Client: The target is a zinc-finger domain-containing protein from Actinopolyspora mortivallis, perhaps one domain of it: MNVETPVSDRPLPCGHRTGELLDYHLDGENTALEQHLATCPHCRAELAEIAERWGAVRRAAETPVRAPEGLLERTLAVLRESRDHETGEWVELQQERGRLYIRPTATVSLTRGLVRRILRETPELALLSCVPEGRVLRVDLVATYPAAAGRLLPELRQRIEAGLVEHLGVSAPEITVRLADVAPPARNEHER
The starting binder is a 64-residue minibinder: SNKRAYLLLQFNDPEEYGKQLRQKIPELMDKYSKKWGGDVIIIIEEIELLENGTLYVFVKIIPN

Predicted structure:
Amino acid sequence: MNVETPVSDRPLPCGHRTGELLDYHLDGENTALEQHLATCPHCRAELAEIAERWGAVRRAAETPVRAPEGLLERTLAVLRESRDHETGEWVELQQERGRLYIRPTATVSLTRGLVRRILRETPELALLSCVPEGRVLRVDLVATYPAAAGRLLPELRQRIEAGLVEHLGVSAPEITVRLADVAPPARNEHER
Amino acid sequence: SNKRAYLLLQFNDPEEYGKQLRQKIPELMDKYSKKWGGDVIIIIEEIELLENGTLYVFVKIIPN
Repeated sequence: MNVETPVSDRPLPCGHRTGELLDYHLDGENTALEQHLATCPHCRAELAEIAERWGAVRRAAETPVRAPEGLLERTLAVLRESRDHETGEWVELQQERGRLYIRPTATVSLTRGLVRRILRETPELALLSCVPEGRVLRVDLVATYPAAAGRLLPELRQRIEAGLVEHLGVSAPEITVRLADVAPPARNEHER
Repeated sequence: SNKRAYLLLQFNDPEEYGKQLRQKIPELMDKYSKKWGGDVIIIIEEIELLENGTLYVFVKIIPN
């Protein structure tokens, strides 16, 4: 079952538009709108409705272990800021009509979700990082027993790639899957 | 007025996510092309695949 929740760009009684509030919710930078929010009940109500509709995504992205106070919202804010300072390339996905693009951070988030789901049955492996390197995503895993876990990587890579193609089509990015050493090798890599 | 739309798409069937997402995109293209009278661009801004099996996809739709 599909649910579609539109946030149409329509005017509010104060003259601001709902699209501005959604952009603010997603991107976070608009000093004039922040000042307006202090005194406008229409914009505050609309922003609260936007947050409620999209809060399900934030709460569901929460791990089973509760995060420290405010960590989830700060993490989501960092992800929004990372979109503004993306290190990977935007990808045009194949379509019959129109043009379709995906942000690199969205591809990373999908890949992280696929890996976590695949690894539910494999508790000796955990996701260390997933980062874009050009058109390729690098997936680093850690294991309790690296030698034994290494035999699983070809199948894991195939399952992750199949999942990416299933969701994004034939233009889905390629991945590499590595079993990372417990002691990270280079400083360009994401740490815990 | 500025032509843009934001949609939160929710998919609840783990065996059908990819198919449903790929089928939804042309549907949105057609809907908004008709609504705005021209081609559109769709941008997938975020994807969240939750542990409970729900897939959320945030899209922005703008004129081409």
Where does the binder sit, and how far can the outcomes be trusted?

Consultant: It covers the target's first residues (Met1 to Val7), the strand from Arg99 to Ile102, helical surfaces around Leu22, Trp54 and Leu110, and the tail near His167. Two binder strands and its first helix make most of the contacts. Everything here, poses and outcomes alike, is a structure prediction model's opinion of the interface; none of it is a laboratory measurement. Each variant is compared with the template, the best design so far.

Client: Start with Phe58 to Leu, on the binder's third strand. What is the binding consequence?

Consultant: None, by prediction, so the template stays. Phe58 packs on the target's Trp54. Leu58 sits against Thr75 and Val78 instead, in a shifted pose where binder Tyr6 loses its backbone pairing with Val7 but Arg4 gains a salt bridge with Glu81. Leucine is still greasy, which may be why the new spot suits it.

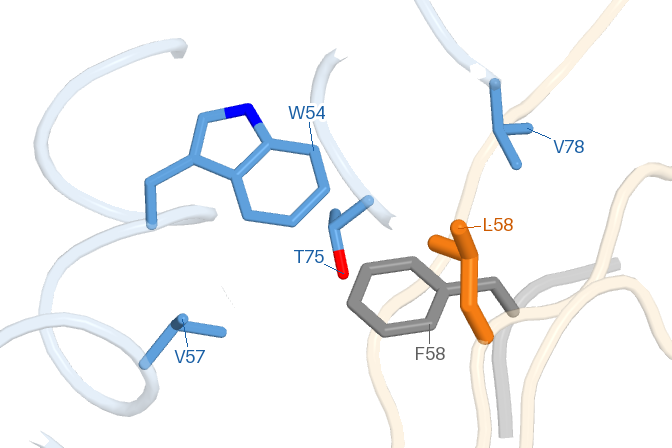
Phe58 to Leu, with the old side chain in gray, the new one in orange and target residues Trp54, Val57, Thr75 and Val78 in blue. Only one of the repeated predictions is pictured each time, with dashes for its possible hydrogen bonds; the text goes by what most predictions agree on, which may be fewer bonds.

Client: Next, two swaps together on the first helix: Arg22 to Met and Lys35 to Arg. Do they reduce the binder's affinity for the target?

Consultant: Yes, predicted affinity seems to decrease, and the template is kept. Arg22's side chain hydrogen-bonds to the backbone of the target's Glu166; Met22 has no steady contact. Methionine's side chain can't form that polar bond, a likely reason for the drop. Residue 35 touches nothing steadily before or after, but the pair isn't separated, so the blame stays provisional.

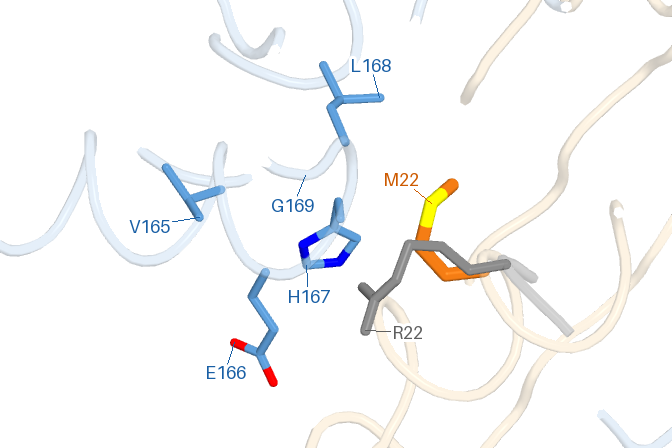
Arg22 to Met, beside target residues Val165, Glu166, His167, Leu168 and Gly169.

Client: Glu45 to Arg, on the second strand, reverses a charge. If built, would it beat the template?

Consultant: Probably not; the prediction puts them even, and the template stands. Glu45 forms a salt bridge with the target's Arg103. Arg45 pairs with Asp23 and Asp27 instead, but now lies close to Arg103, a like charge. The new attractions and the new repulsion may roughly cancel.

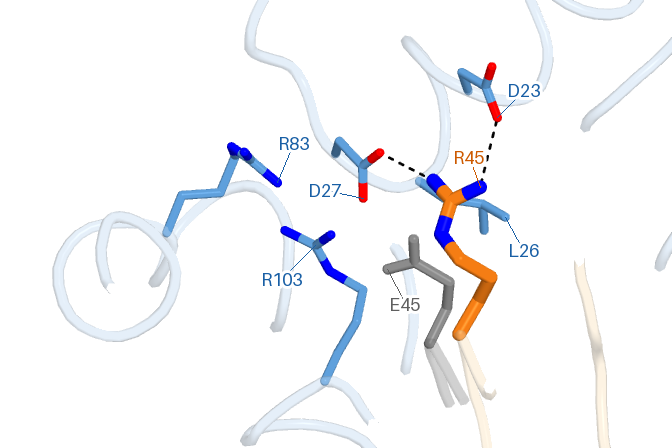
Glu45 to Arg, with target residues Asp23, Leu26, Asp27, Arg83 and Arg103.

Client: Leu28 to Lys, on the first helix. Does it improve complementarity at the interface?

Consultant: No, binding is predicted to be unchanged, so Leu28 remains. It only grazes the target's Glu4, and Lys28 finds no steady partner. The pose also moves: binder Lys24 and Lys31 lose their salt bridges with Glu4, while Glu48 gains one with Arg74. With so little contact at residue 28 to begin with, the swap itself may matter little.

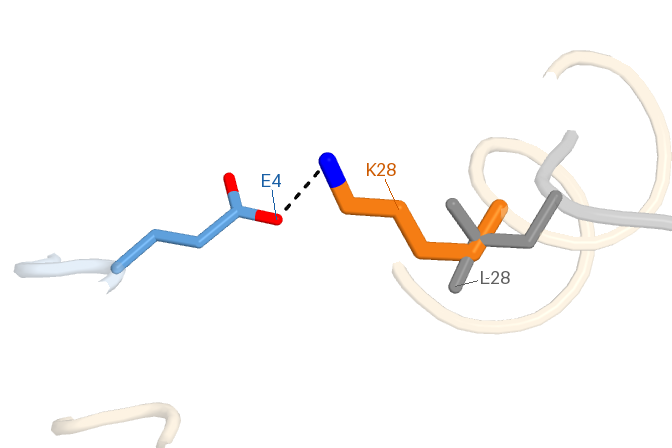
Leu28 to Lys, near target residue Glu4.

Client: Now Lys19 to Arg with Met29 to Tyr, both on the first helix. A stronger binder than the template, or a weaker one?

Consultant: A stronger binder, by prediction. Both swaps are carried forward into a new template. Met29 packs on the target's Gly98, Arg99 and Leu100; Tyr29 packs on Arg97 and Gly98. Nearby, binder Ile41 now reaches Arg99 and Ile43 reaches Tyr101. An aromatic ring can stack well against arginine, which may help. Residue 19 has no steady contact after the swap, yet the two were never tried apart, so neither can claim the gain.

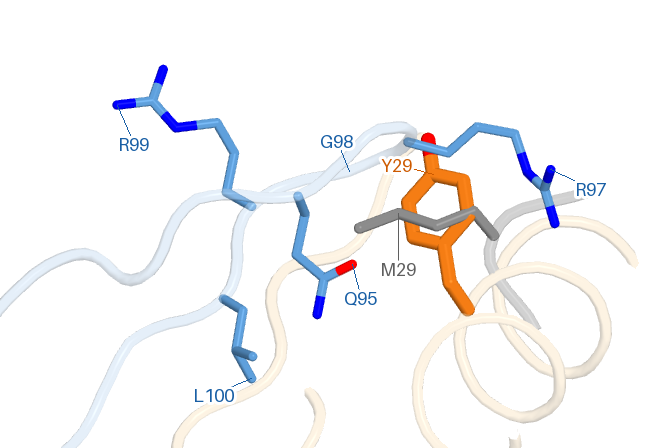
Met29 to Tyr, with target residues Gln95, Arg97, Gly98, Arg99 and Leu100.

Client: On that new template, Glu46 to Val and Leu49 to Val, both on the second strand. A step backward?

Consultant: No, the prediction is more like standing still, and neither swap is kept. Glu46 loses its salt bridge with the target's Arg74, and Val46 makes only faint contacts. Leu49 packs on Gly113, Leu114 and Arg117; the smaller Val49 reaches Leu110 and Gly113. The contacts don't show why these losses cost nothing.

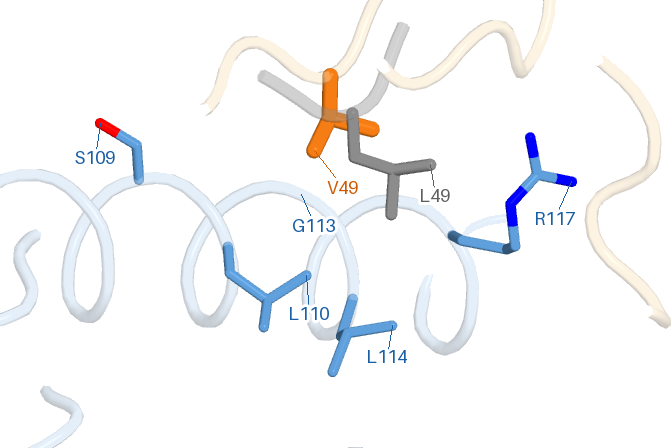
Leu49 to Val, with target residues Ser109, Leu110, Gly113, Leu114 and Arg117.

Client: Arg22 to Gly together with Leu49 to Ile. One word again?

Consultant: Decline, by prediction, and the template is unchanged. Gly22 has no side chain to make Arg22's hydrogen bond to the backbone of Glu166. Ile49, by contrast, keeps Leu49's contacts and adds Leu110. That makes the loss at residue 22 the likelier cause, though the swaps came as a pair.

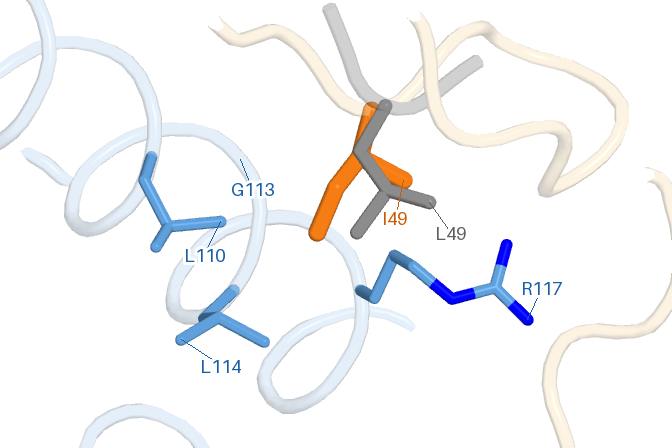
Leu49 to Ile, with target residues Leu110, Gly113, Leu114 and Arg117.

Client: Lys24 to Thr, on the first helix. Does it reduce affinity?

Consultant: No, predicted affinity seems steady, and Lys24 stays in the template. Lys24 has a salt bridge with the target's Glu4. Thr24 is uncharged and packs on Trp54 in a shifted pose, where binder Leu9 and Leu28 also meet Trp54 and Lys31 pairs with Asp23. Those new contacts may make up for the lost charge pair.

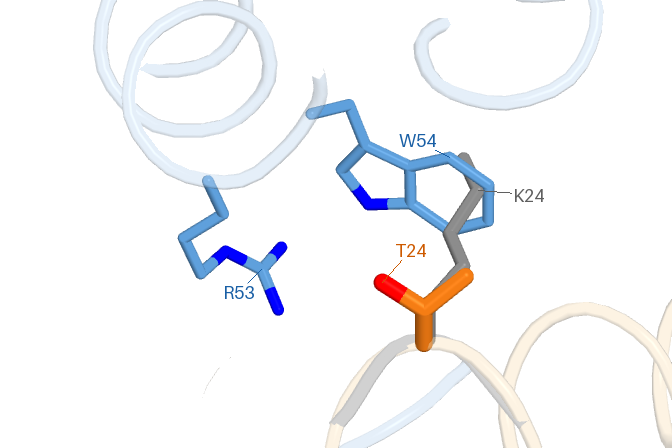
Lys24 to Thr, the old binder laid onto the new pose, with target residues Arg53 and Trp54.

Client: Ile25 to Leu, one residue along. Would that variant beat the template if built?

Consultant: Probably not; they're predicted to be even, and isoleucine is retained. Either side chain packs on the target's Leu100. The two are alike in size and greasiness, so a near-identical result makes sense.

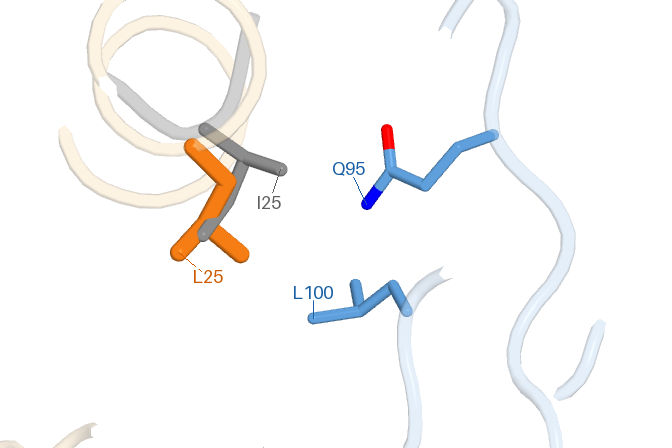
Ile25 to Leu, with target residues Gln95 and Leu100.

Client: Phe11 to Leu on the first strand, plus Glu46 to Ile on the second. Does the pair improve complementarity?

Consultant: No, predicted binding is unchanged, and neither swap carries over. Phe11 packs on the target's Asn2, which Leu11 only brushes. Glu46's salt bridge with Arg74 gives way to Ile46 packing on Arg74, Thr75 and Val78. That greasy contact may offset the lost charge pair.

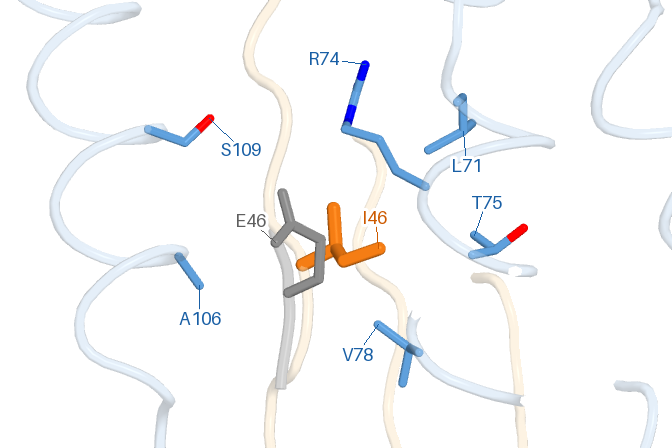
Glu46 to Ile, with target residues Leu71, Arg74, Thr75, Val78, Ala106 and Ser109.

Client: Asn12 to Leu, in a loop, and Glu45 to Trp. Stronger or weaker?

Consultant: Neither; the model expects equivalent binding, so the template holds. Asn12's side chain hydrogen-bonds to the backbone of the target's Met1, and Leu12 has no steady contact. Glu45 gives up its salt bridge with Arg103, while Trp45 packs on Asp27, Trp90 and Arg103. The broad ring's added packing may balance the lost polar contacts.

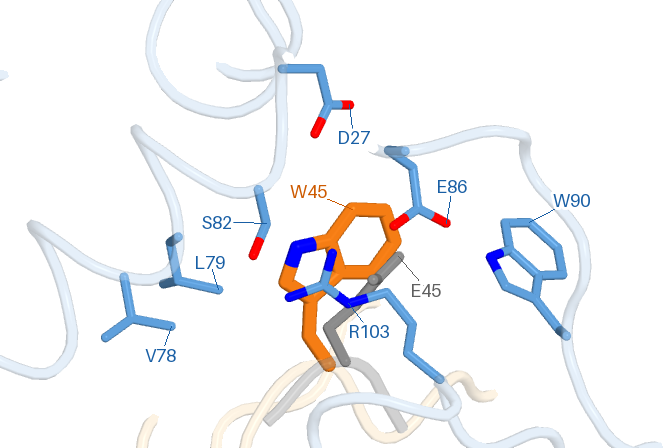
Glu45 to Trp, with target residues Asp27, Val78, Leu79, Ser82, Glu86, Trp90 and Arg103.

Client: Glu46 to Asp keeps the charge but shortens the side chain. Is that a step backward?

Consultant: No, it's predicted to be closer to standing still, and Glu46 stays. The salt bridge with the target's Arg74 disappears, leaving faint touches to residues such as Thr75 and Ala106. Aspartate is probably too short to hold that bridge, which doesn't seem essential.

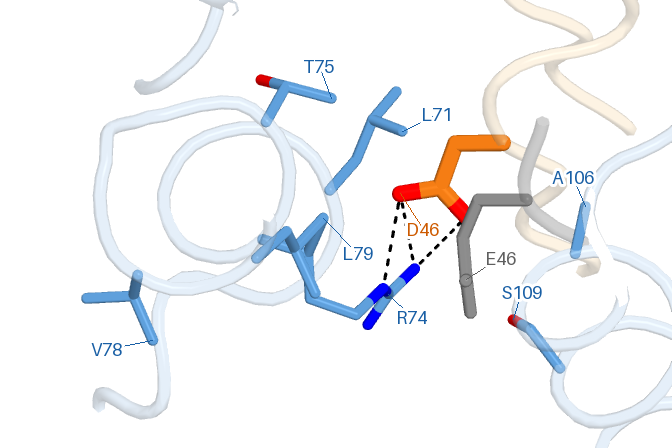
Glu46 to Asp, with target residues Leu71, Arg74, Thr75, Val78, Leu79, Ala106 and Ser109.

Client: Leu9 to Val on the first strand, with Pro26 to Val on the first helix. In one word?

Consultant: None, as predicted; the template is as before. Leu9 packs on the target's Glu4, and the smaller Val9 only skims Asn2, Val3 and Glu4. Residue 26 has slight contact around Arg97 either way. Both spots look peripheral, which may explain the tolerance.

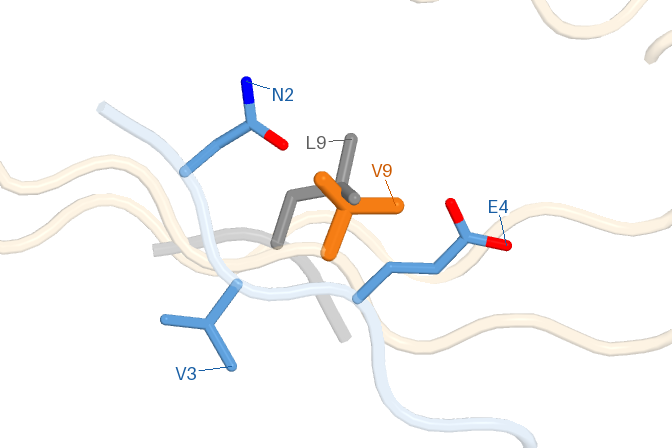
Leu9 to Val, with target residues Asn2, Val3 and Glu4.

Client: Arg4 to Leu, near the binder's start. Does losing that charge reduce affinity?

Consultant: No, affinity is predicted to hold steady, and Arg4 is kept. In the template's current pose, Arg4's side chain hydrogen-bonds to the backbone of the target's Ser82; Leu4 has no steady contact. The pose shifts and Tyr6 loses its backbone pairing with Val7. The contacts don't explain why this comes free.

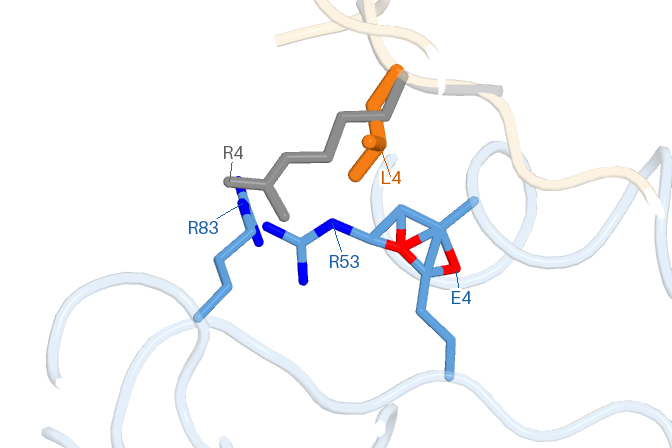
Arg4 to Leu, the old binder laid onto the new pose, with target residues Glu4, Arg53 and Arg83.

Client: Leu7 to Gly on the first strand, and Glu48 to Asp on the second. Would this variant win if built?

Consultant: Probably not; the prediction is a tie, and both original residues stay. Leu7 packs on the target's Pro6, whereas Gly7 just touches Trp54. Glu48 has a salt bridge with Arg74 and packs on Pro68 and Leu71; the shorter Asp48 has no steady contact. The pose shifts, and the few gains, such as Tyr6 on Leu26, don't clearly account for the tie.

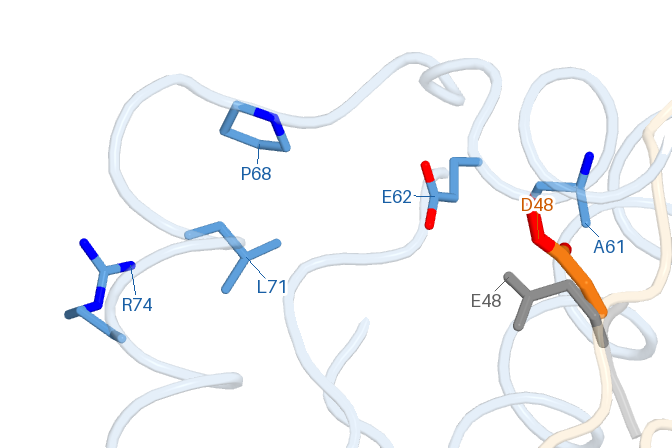
Glu48 to Asp, with target residues Ala61, Glu62, Pro68, Leu71 and Arg74.

Client: Tyr17 to Asp, on the first helix. Does this one improve complementarity?

Consultant: Yes, binding is predicted to improve, and Asp17 joins the template. Tyr17 hydrogen-bonds to the target's Arg117 and packs on His167. Asp17 forms a salt bridge with Arg117, and hydrogen-bonds to and packs on His167. The backbones of binder Pro14 and Gly18 also gain hydrogen bonds, to Arg117 and His167. A negative charge facing a positive arginine is the likely reason, and here a single swap accounts for the change.

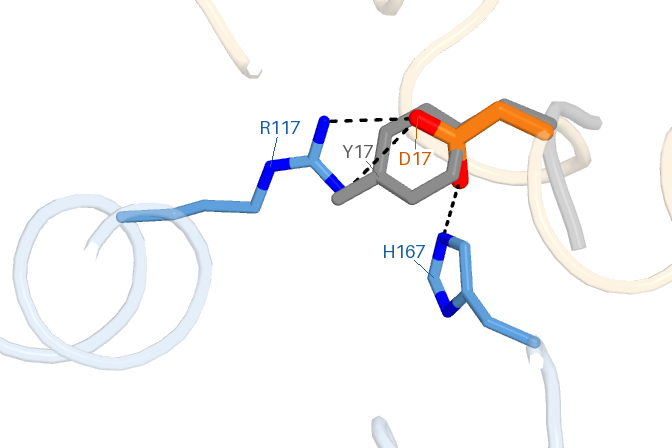
Tyr17 to Asp, with target residues Arg117 and His167.

Client: On this newest template, Arg4 to Lys. Stronger or weaker?

Consultant: Neither; it's predicted to bind equivalently, so Arg4 remains. Both side chains form a salt bridge with the target's Asp23. They share a positive charge, which probably explains the match.

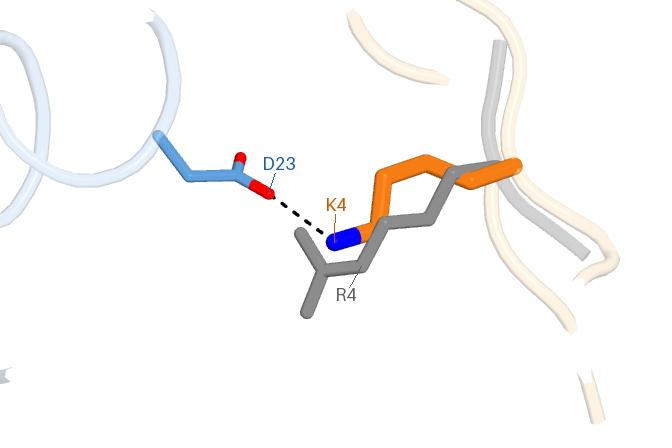
Arg4 to Lys, with target residue Asp23.

Client: Which design comes out best overall?

Consultant: The template carrying Lys19 to Arg, Met29 to Tyr and Tyr17 to Asp, predicted to bind better than the starting design: SNKRAYLLLQFNDPEEDGRQLRQKIPELYDKYSKKWGGDVIIIIEEIELLENGTLYVFVKIIPN

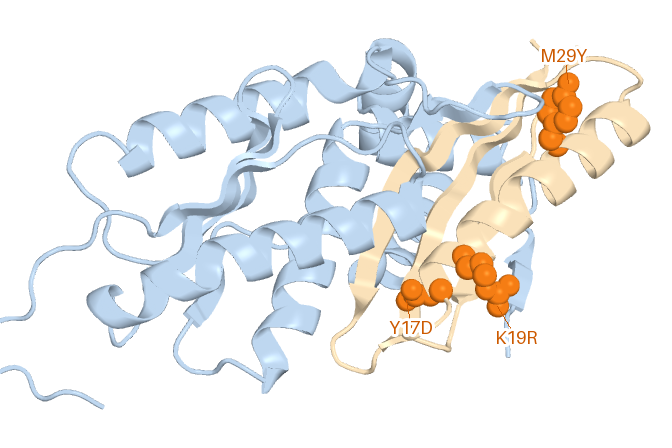
The whole final complex, target in pale blue and binder in pale orange, with the side chains that differ from the start as orange spheres.

Client: So what does this target want from a binder?

Consultant: The predictions favor an acid at residue 17, facing Arg117 and His167; that is the clearest lesson. They also favor tyrosine at 29 against Arg97 and Gly98, though it arrived with Arg19. Arginine at 22 looks worth keeping for Glu166's backbone: both variants lacking it are predicted to be worse, each with a second swap alongside.

Around these, the final model shows strand pairing by Tyr6, Leu8 and Gln10 with the target's first residues, and by Ile42 and Ile44 with Arg99, Tyr101 and Arg103. Greasy side chains suit Leu100 and the Leu110 to Leu114 surface: isoleucine or leucine at 25 ties, and valine at 49 ties in a paired variant.

Other positions look forgiving. Residue 4 accepts arginine, lysine or leucine; 45 and 46 accept quite different side chains, some tried only in pairs. What to avoid is stripping the polar side chain from 22, or assuming that every lost salt bridge costs affinity or every new contact adds it.